An aspartate on a helix of the target sat among all three binding loops of our starting nanobody. That target was the putative Se/S carrier protein-like domain-containing protein from Peptococcaceae, or possibly one domain of it. No binding was measured; every structure and outcome here came from a prediction model.

The target sequence was: MVEQEFYVISFESTHYAIMTEKKLKEKFPVDMVPTPRCITASCGLSLKIHADLIQDVIRELKAANLDVKMFNLYVIKRTPQGDEARKIDWQ

The starting nanobody was: DVQLVESGGGLVQAGGSLRVSCAASGRTDSINAMGWFRQAPGKEREFVAAIYWSIGYTYYADSVKGRFTISRDSAKNTVYLQMNSLKPEDTAVYYCAARLRLRSASEITDPPSYYWGQGTQVTVSS

Numbering ran sequentially along each chain, without an antibody scheme. The aspartate was the target's D52. The binder's CDR1 and CDR2 met the target around it and at K27, F28 and P29, while CDR3 stretched past Q55 to a hydrophobic patch around Y7. Each mutant was built on the baseline, the best design up to that point, and compared with it.

We begin with Y57F+R101D. The binder's Y57, in CDR2, had rested on target K27, F28 and P29 and hydrogen-bonded to the K27 backbone, while R101, in CDR3, had formed a salt bridge with target D52. Predicted binding was diminished, and the model found no reliable pose. Losing the hydroxyl could have hurt, as could placing one acid beside another.

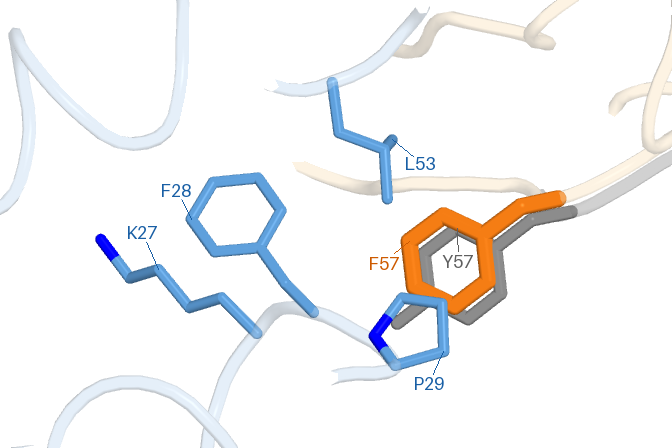
Y57F near target K27, F28, P29 and L53, with the old side chain gray, the new one orange and target residues blue. These views use one predicted model apiece and draw its polar contacts as dashes; the description keeps to bonds found in a majority of the models.

In Y59E+P112Q, the binder's Y59, in CDR2, had leaned on target K27, and P112, in CDR3, had grazed target Q55. The modelled interface became weaker, with no dependable placement. A glutamate might have paired with the lysine, but perhaps packing along its carbon chain mattered more.

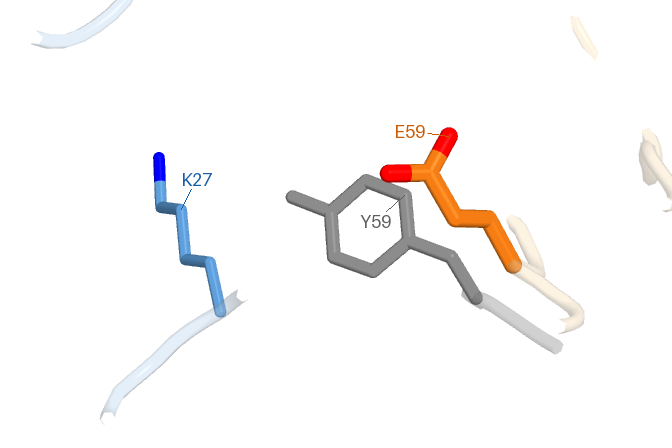
Y59E beside target K27.

Y52L+A105I involved the binder's Y52, in CDR2, which had lain against target D52, L53 and D56 and hydrogen-bonded to D56. Its A105, in CDR3, had touched target Y7, V75 and I88. The computation gave much weaker binding and no settled pose. Leucine could not supply that hydrogen bond, though the branched isoleucine may also have fitted poorly.

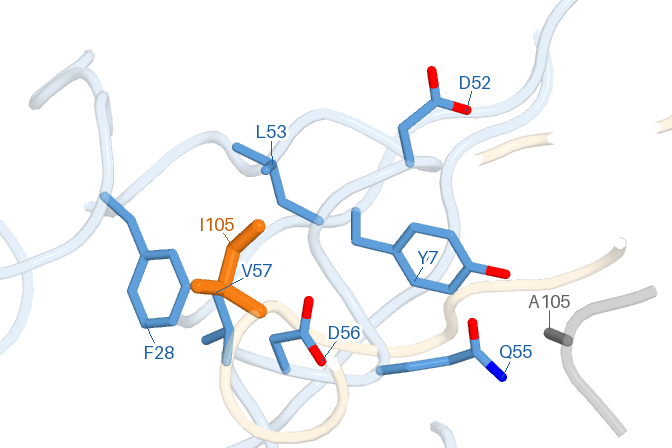
A105I overlaid on the earlier design's pose, with target Y7, D52, L53, Q55 and D56.

Y52P+R101Y replaced the same tyrosine along with the arginine that had paired with target D52. With these in place, the binder was expected to bind worse. It could not be placed with confidence, possibly because the links to both target aspartates were disturbed, or because proline distorted CDR2.

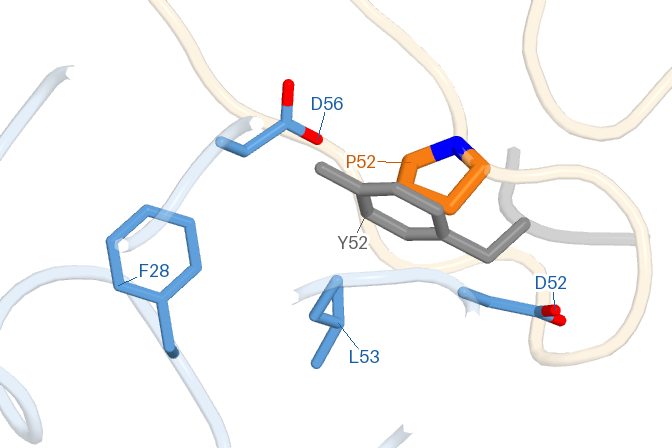
Y52P among target F28, D52, L53 and D56.

Y52R+R101I again exchanged the binder's partners for target D56 and D52. The prediction was a much worse binder, with no trustworthy pose. Arginine suited the acidic neighborhood on paper, but charge may have been a poor substitute for a ring lying against target L53. The second mutation left the blame uncertain.

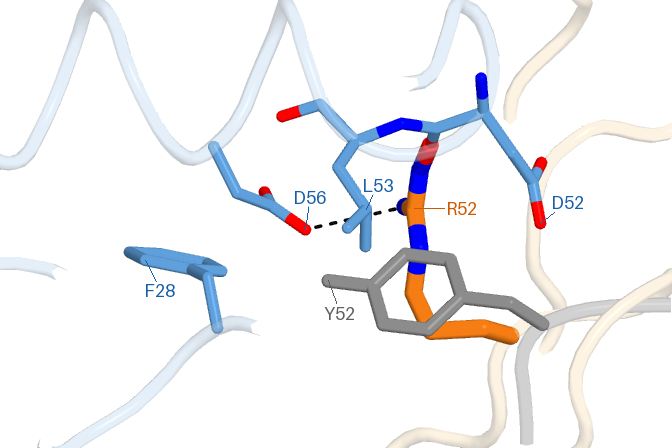
Y52R with target F28, D52, L53 and D56.

In S54A+I108T, the binder's S54, in CDR2, had hydrogen-bonded to target D52, and I108, in CDR3, had nestled against target Y7 and I58. Predicted binding was roughly preserved. The alanine only brushed D52, while the threonine met target Y7 and I54. The binder's T109 gained target I58 and its D110 backbone bonded to target Q55, although R99 stopped packing there. These shifts may have offset the losses. The baseline stayed.

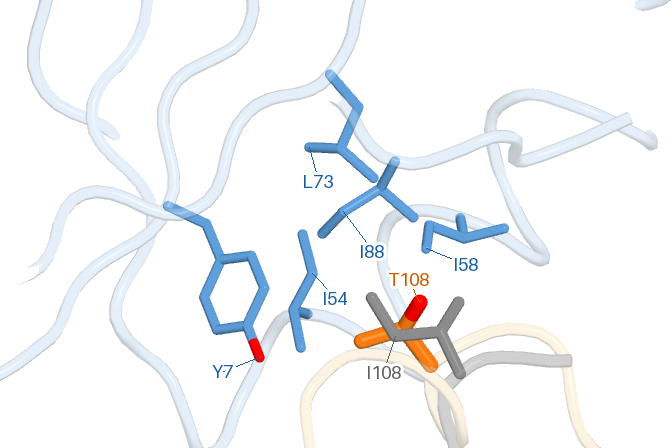
I108T near target Y7, I54, I58, L73 and I88.

Y52I+P112L put aliphatic side chains in place of the tyrosine bonded to target D56 and the proline skimming target Q55. The modelled interface became much weaker, and no convincing pose emerged. Every replacement of binder Y52 so far had fared badly, which suggested that it mattered, although it had never been changed alone.

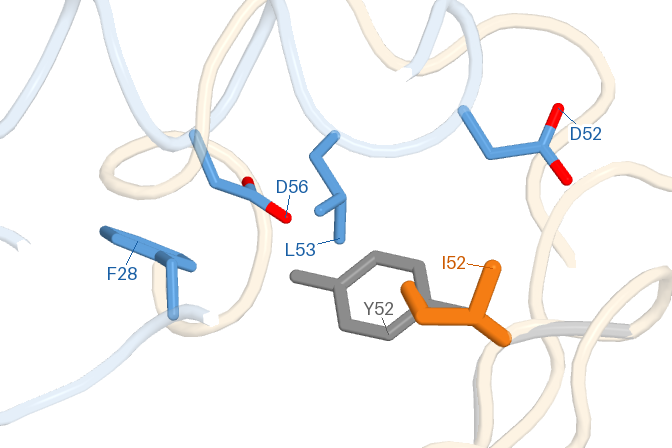
Y52I overlaid on the earlier design's pose, near target F28, D52, L53 and D56.

R101S+A105T changed the arginine paired with target D52 and the alanine on target Y7, V75 and I88. Computed binding was essentially unaltered. The serine made no lasting contact, while the threonine kept Y7 and I88 and hydrogen-bonded to target R86. Among other shifts, binder R99 bonded to the target D52 backbone and no longer sat close to target R59. The R101 salt bridge therefore seemed dispensable, at least with such compensation. Neither mutation was kept.

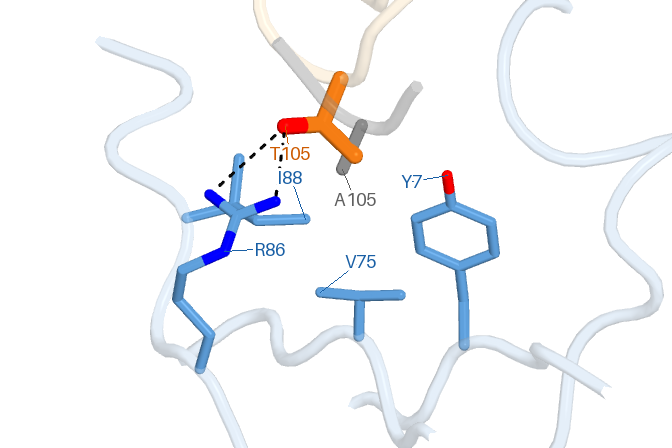
A105T with target Y7, V75, R86 and I88.

R99I+A105L took that alanine off the same patch and replaced the binder's R99, in CDR3. This arginine had bonded to target Q55 and formed a salt bridge with D56, while lying near the like-charged R59. With both mutations, the binder was expected to bind about the same. The isoleucine scarcely reached Q55, though the backbone of binder L100 bonded to it, and the leucine settled on target Y7, I54 and I58. Nonpolar packing and relief from repulsion may have balanced the lost bridge. We still had the original baseline.

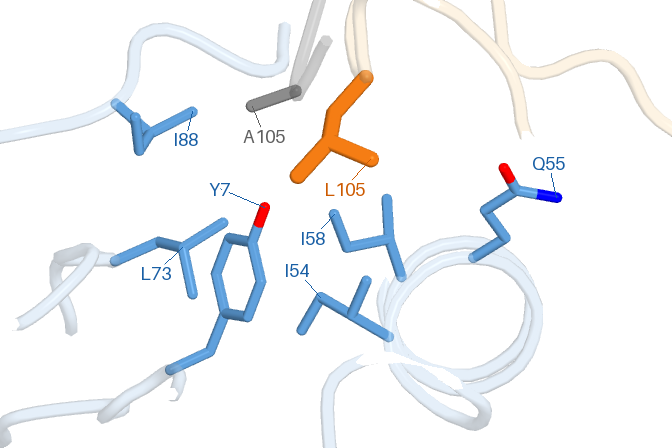
A105L near target Y7, I54, Q55 and I58, with the old binder overlaid on the new pose.

In Y57D+S104R, the binder's Y57 had covered target K27, F28 and P29, and S104, in CDR3, had lightly touched target Y7. The prediction was a worse binder, without a clear pose. A short acid probably made a poor cover for phenylalanine and proline, and the arginine may have crowded Y7.

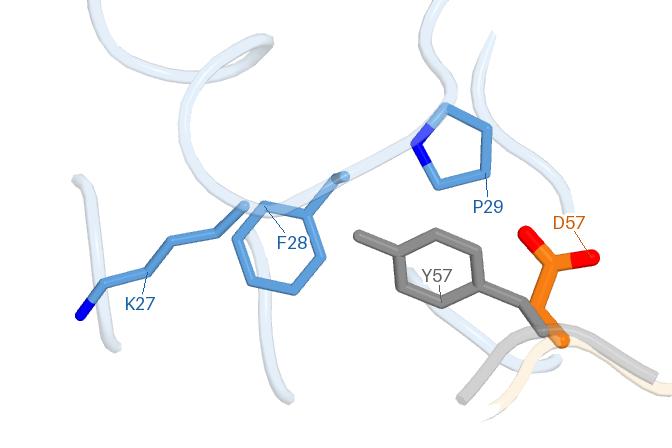
Y57D beside target K27, F28 and P29.

L102Y+Y114W lay entirely in CDR3, where L102 had rested on target Q55 and Y114 had made no persistent contact. Predicted binding was enhanced, and this mutant became the baseline. The new Y102 lay against target Y7, A51, I54 and Q55, hydrogen-bonding to Y7 and the A51 backbone. Binder N32 added a bond to target D52 and P112 reached target R59, while R99 and A105 each lost some packing. Since W114 stayed off the target, the likelier contributor was the tyrosine, its ring and hydroxyl tying helix to strand, though it was not tested alone.

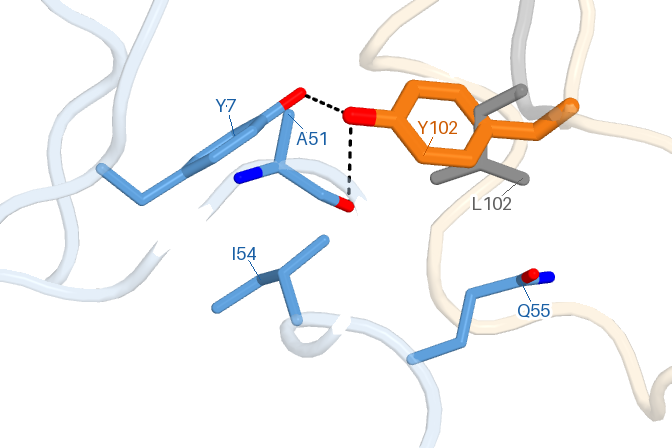
L102Y among target Y7, A51, I54 and Q55.

R99Q+Y102K then replaced that tyrosine and its contacts from target Y7 to Q55, together with the arginine paired with target D56. The modelled interface became weaker, and the pose was uncertain. Because R99 had been replaced before at little cost, suspicion fell more on lysine, which offered this partly nonpolar spot a charge and no ring.

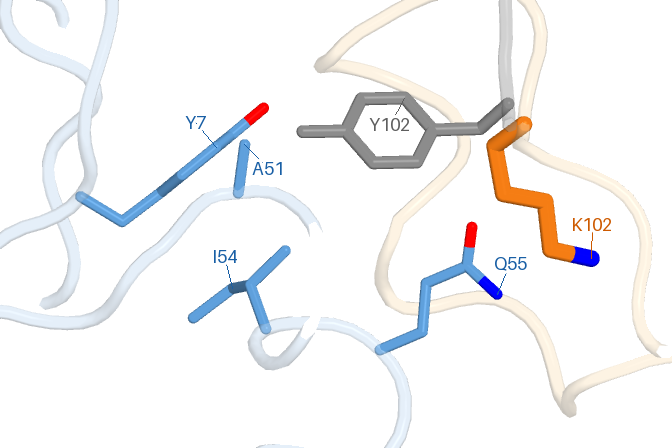
Y102K with target Y7, A51, I54 and Q55.

Y59L+R101M exchanged the tyrosine leaning on target K27 and the arginine bridging to target D52. The computation gave tighter binding, and both mutations entered the baseline. The leucine kept the K27 contact, and the methionine lay across target A51 and D52, while binder N32 lost its added bond to D52. A flexible nonpolar chain may have suited this helix surface better than an exposed salt bridge, but the two mutations shared the credit.

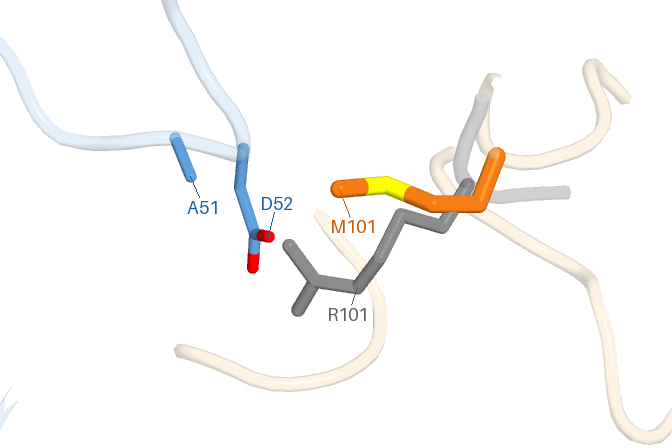
R101M beside target A51 and D52.

In S54R+I108N, the binder's S54 had by now only grazed target D52, whereas I108 had sat among target Y7, I54, I58 and I88. With this pair, the binder was expected to bind far worse. The arginine did form a salt bridge with D52, but the asparagine held no stable contact. Binder M101 lost its packing, Y102 lost its bond to target Y7, and R99 came near target R59. The hydrophobic patch had tolerated threonine, but the more polar asparagine may have released CDR3, or the arginine may have shifted the binder.

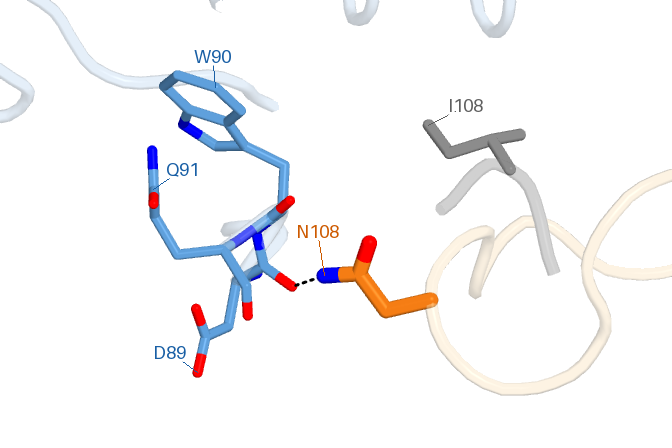
I108N with target D89, W90 and Q91, the old binder overlaid on the new pose.

Y52M+L59D concerned two CDR2 residues, the tyrosine on target L53 and D56 and the leucine on target K27. The prediction was a much worse binder that could not be reliably positioned. Methionine lacked the ring and hydroxyl, and an acid facing K27 had again appeared in a losing pair, so either could have been responsible.

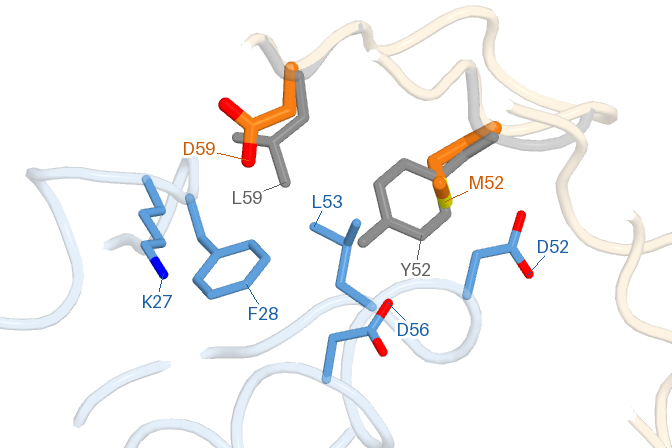
Y52M+L59D overlaid on the earlier design's pose, near target K27, F28, D52, L53 and D56.

In G56R+T109K, the binder's G56, in CDR2, had kept no regular contact, and T109, in CDR3, had rested on target I58 and W90. Predicted binding was greatly diminished, with no credible pose. The lysine may have been repelled by target R59 and K62, or the loop may have needed the flexibility of glycine.

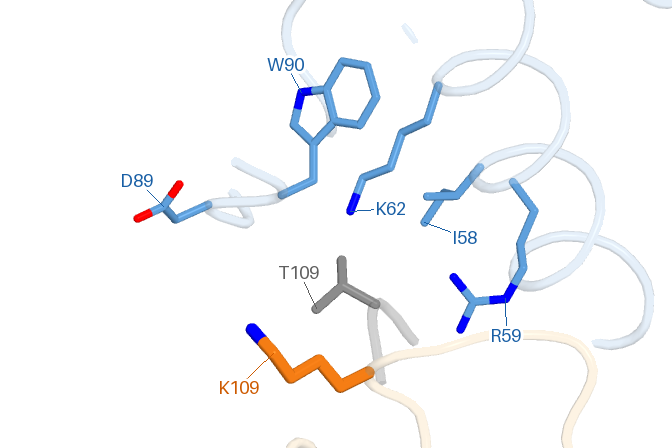
T109K overlaid on the earlier design's pose, near target I58, R59, K62, D89 and W90.

D110N+P112I changed two CDR3 residues, an aspartate that had skimmed target Q55 and R59 and a proline that had rested on R59. The modelled interface became stronger, and we carried both forward. The asparagine still only brushed Q55, but the isoleucine lay against both Q55 and R59, while binder T109 lost target I58. Covering the carbon stems of those polar side chains may have helped, although removing the acid could also have contributed. Glutamine and leucine at 112 had come with other mutations, so they offered no clean comparison.

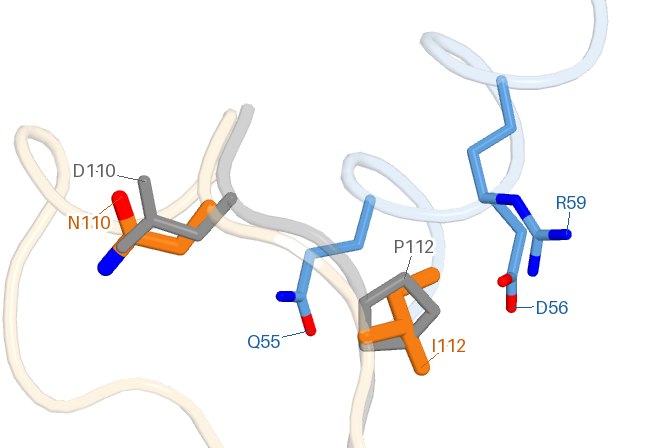
D110N+P112I beside target Q55, D56 and R59.

In S54I+A105E, the binder's serine had lightly touched target D52 and its alanine had sat on target Y7 and V75. Computed binding was much weaker, with no well-defined pose. Position 105 had accepted threonine and leucine, but a charge on that nonpolar surface was probably costly. The isoleucine may also have been too bulky at binder position 54, where only the small alanine had been tolerated.

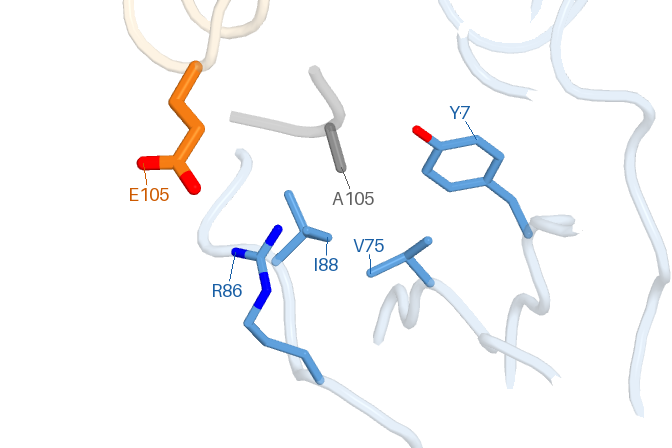
A105E overlaid on the earlier design's pose, near target Y7, V75, R86 and I88.

N32R+T109V replaced the CDR1 asparagine bonded to the target D52 backbone and the threonine on target W90. With these in place, the binder was expected to bind far worse. The arginine made a salt bridge with D52 and bonded to the target A51 backbone, while the valine kept W90 and made a backbone bond to target K62. Binder S54 and I108 also gained contacts. However, binder M101 lost A51 and D52, and Y102 lost its bond to A51. The arginine seemed to have displaced neighbors that served that spot better, though the valine could not be cleared.

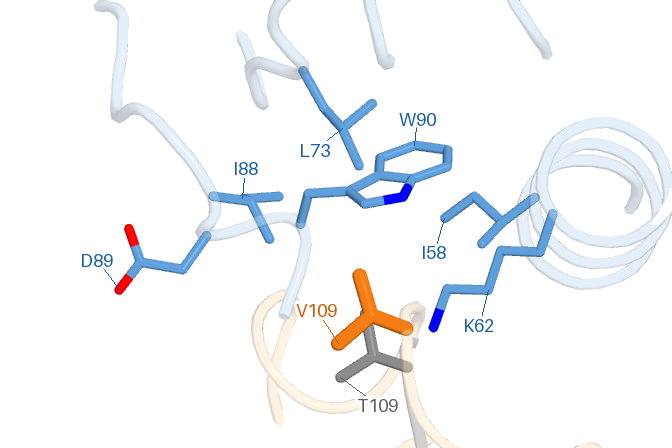
T109V near target I58, K62, L73, I88, D89 and W90.

The best design overall was therefore Y59L+R101M+L102Y+D110N+P112I+Y114W. It was predicted to bind far better than the starting nanobody, with moderate confidence in the modelled interface.

Its sequence was: DVQLVESGGGLVQAGGSLRVSCAASGRTDSINAMGWFRQAPGKEREFVAAIYWSIGYTLYADSVKGRFTISRDSAKNTVYLQMNSLKPEDTAVYYCAARLMYRSASEITNPISWYWGQGTQVTVSS

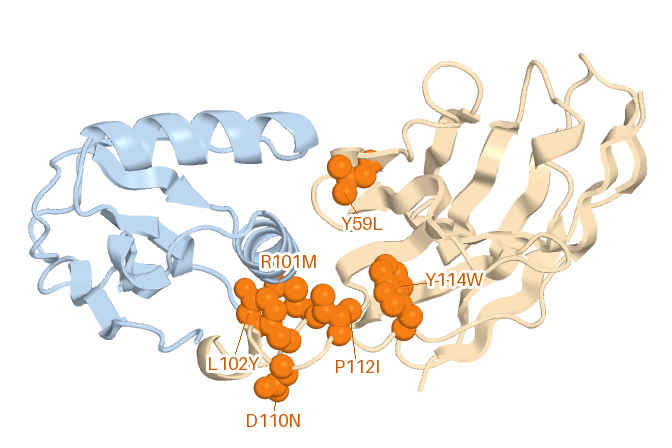
The final complex, with the target pale blue, the binder pale orange and the side chains that differ from the start as orange spheres.

So what did this target want? With the caution that mutations always came in pairs, the predictions favored binder tyrosines that both packed and hydrogen-bonded: Y52 on target L53 and D56, Y57 on F28, P29 and the K27 backbone, and Y102 between Y7 and the A51 to Q55 stretch. They favored nonpolar binder side chains along the helices, with L59 on target K27, M101 on A51 and D52, and I112 on Q55 and R59. The binder's I55, never varied, covered target H50, D52 and L53. Across the target's hydrophobic patch, from Y7 to W90, uncharged A105, I108 and T109 were preferred, with some latitude at 105 and 108. Small residues suited binder positions 32 and 54, while the R99 salt bridge to target D56 remained but appeared replaceable.

The predictions argued against replacing those tyrosines, against acids at binder positions 57, 59 and 101, and against charges or asparagine on the hydrophobic patch. As for target D52, the designs that added a salt bridge to it were predicted to bind far worse, and the best one met it with nonpolar packing and a hydrogen bond to its backbone.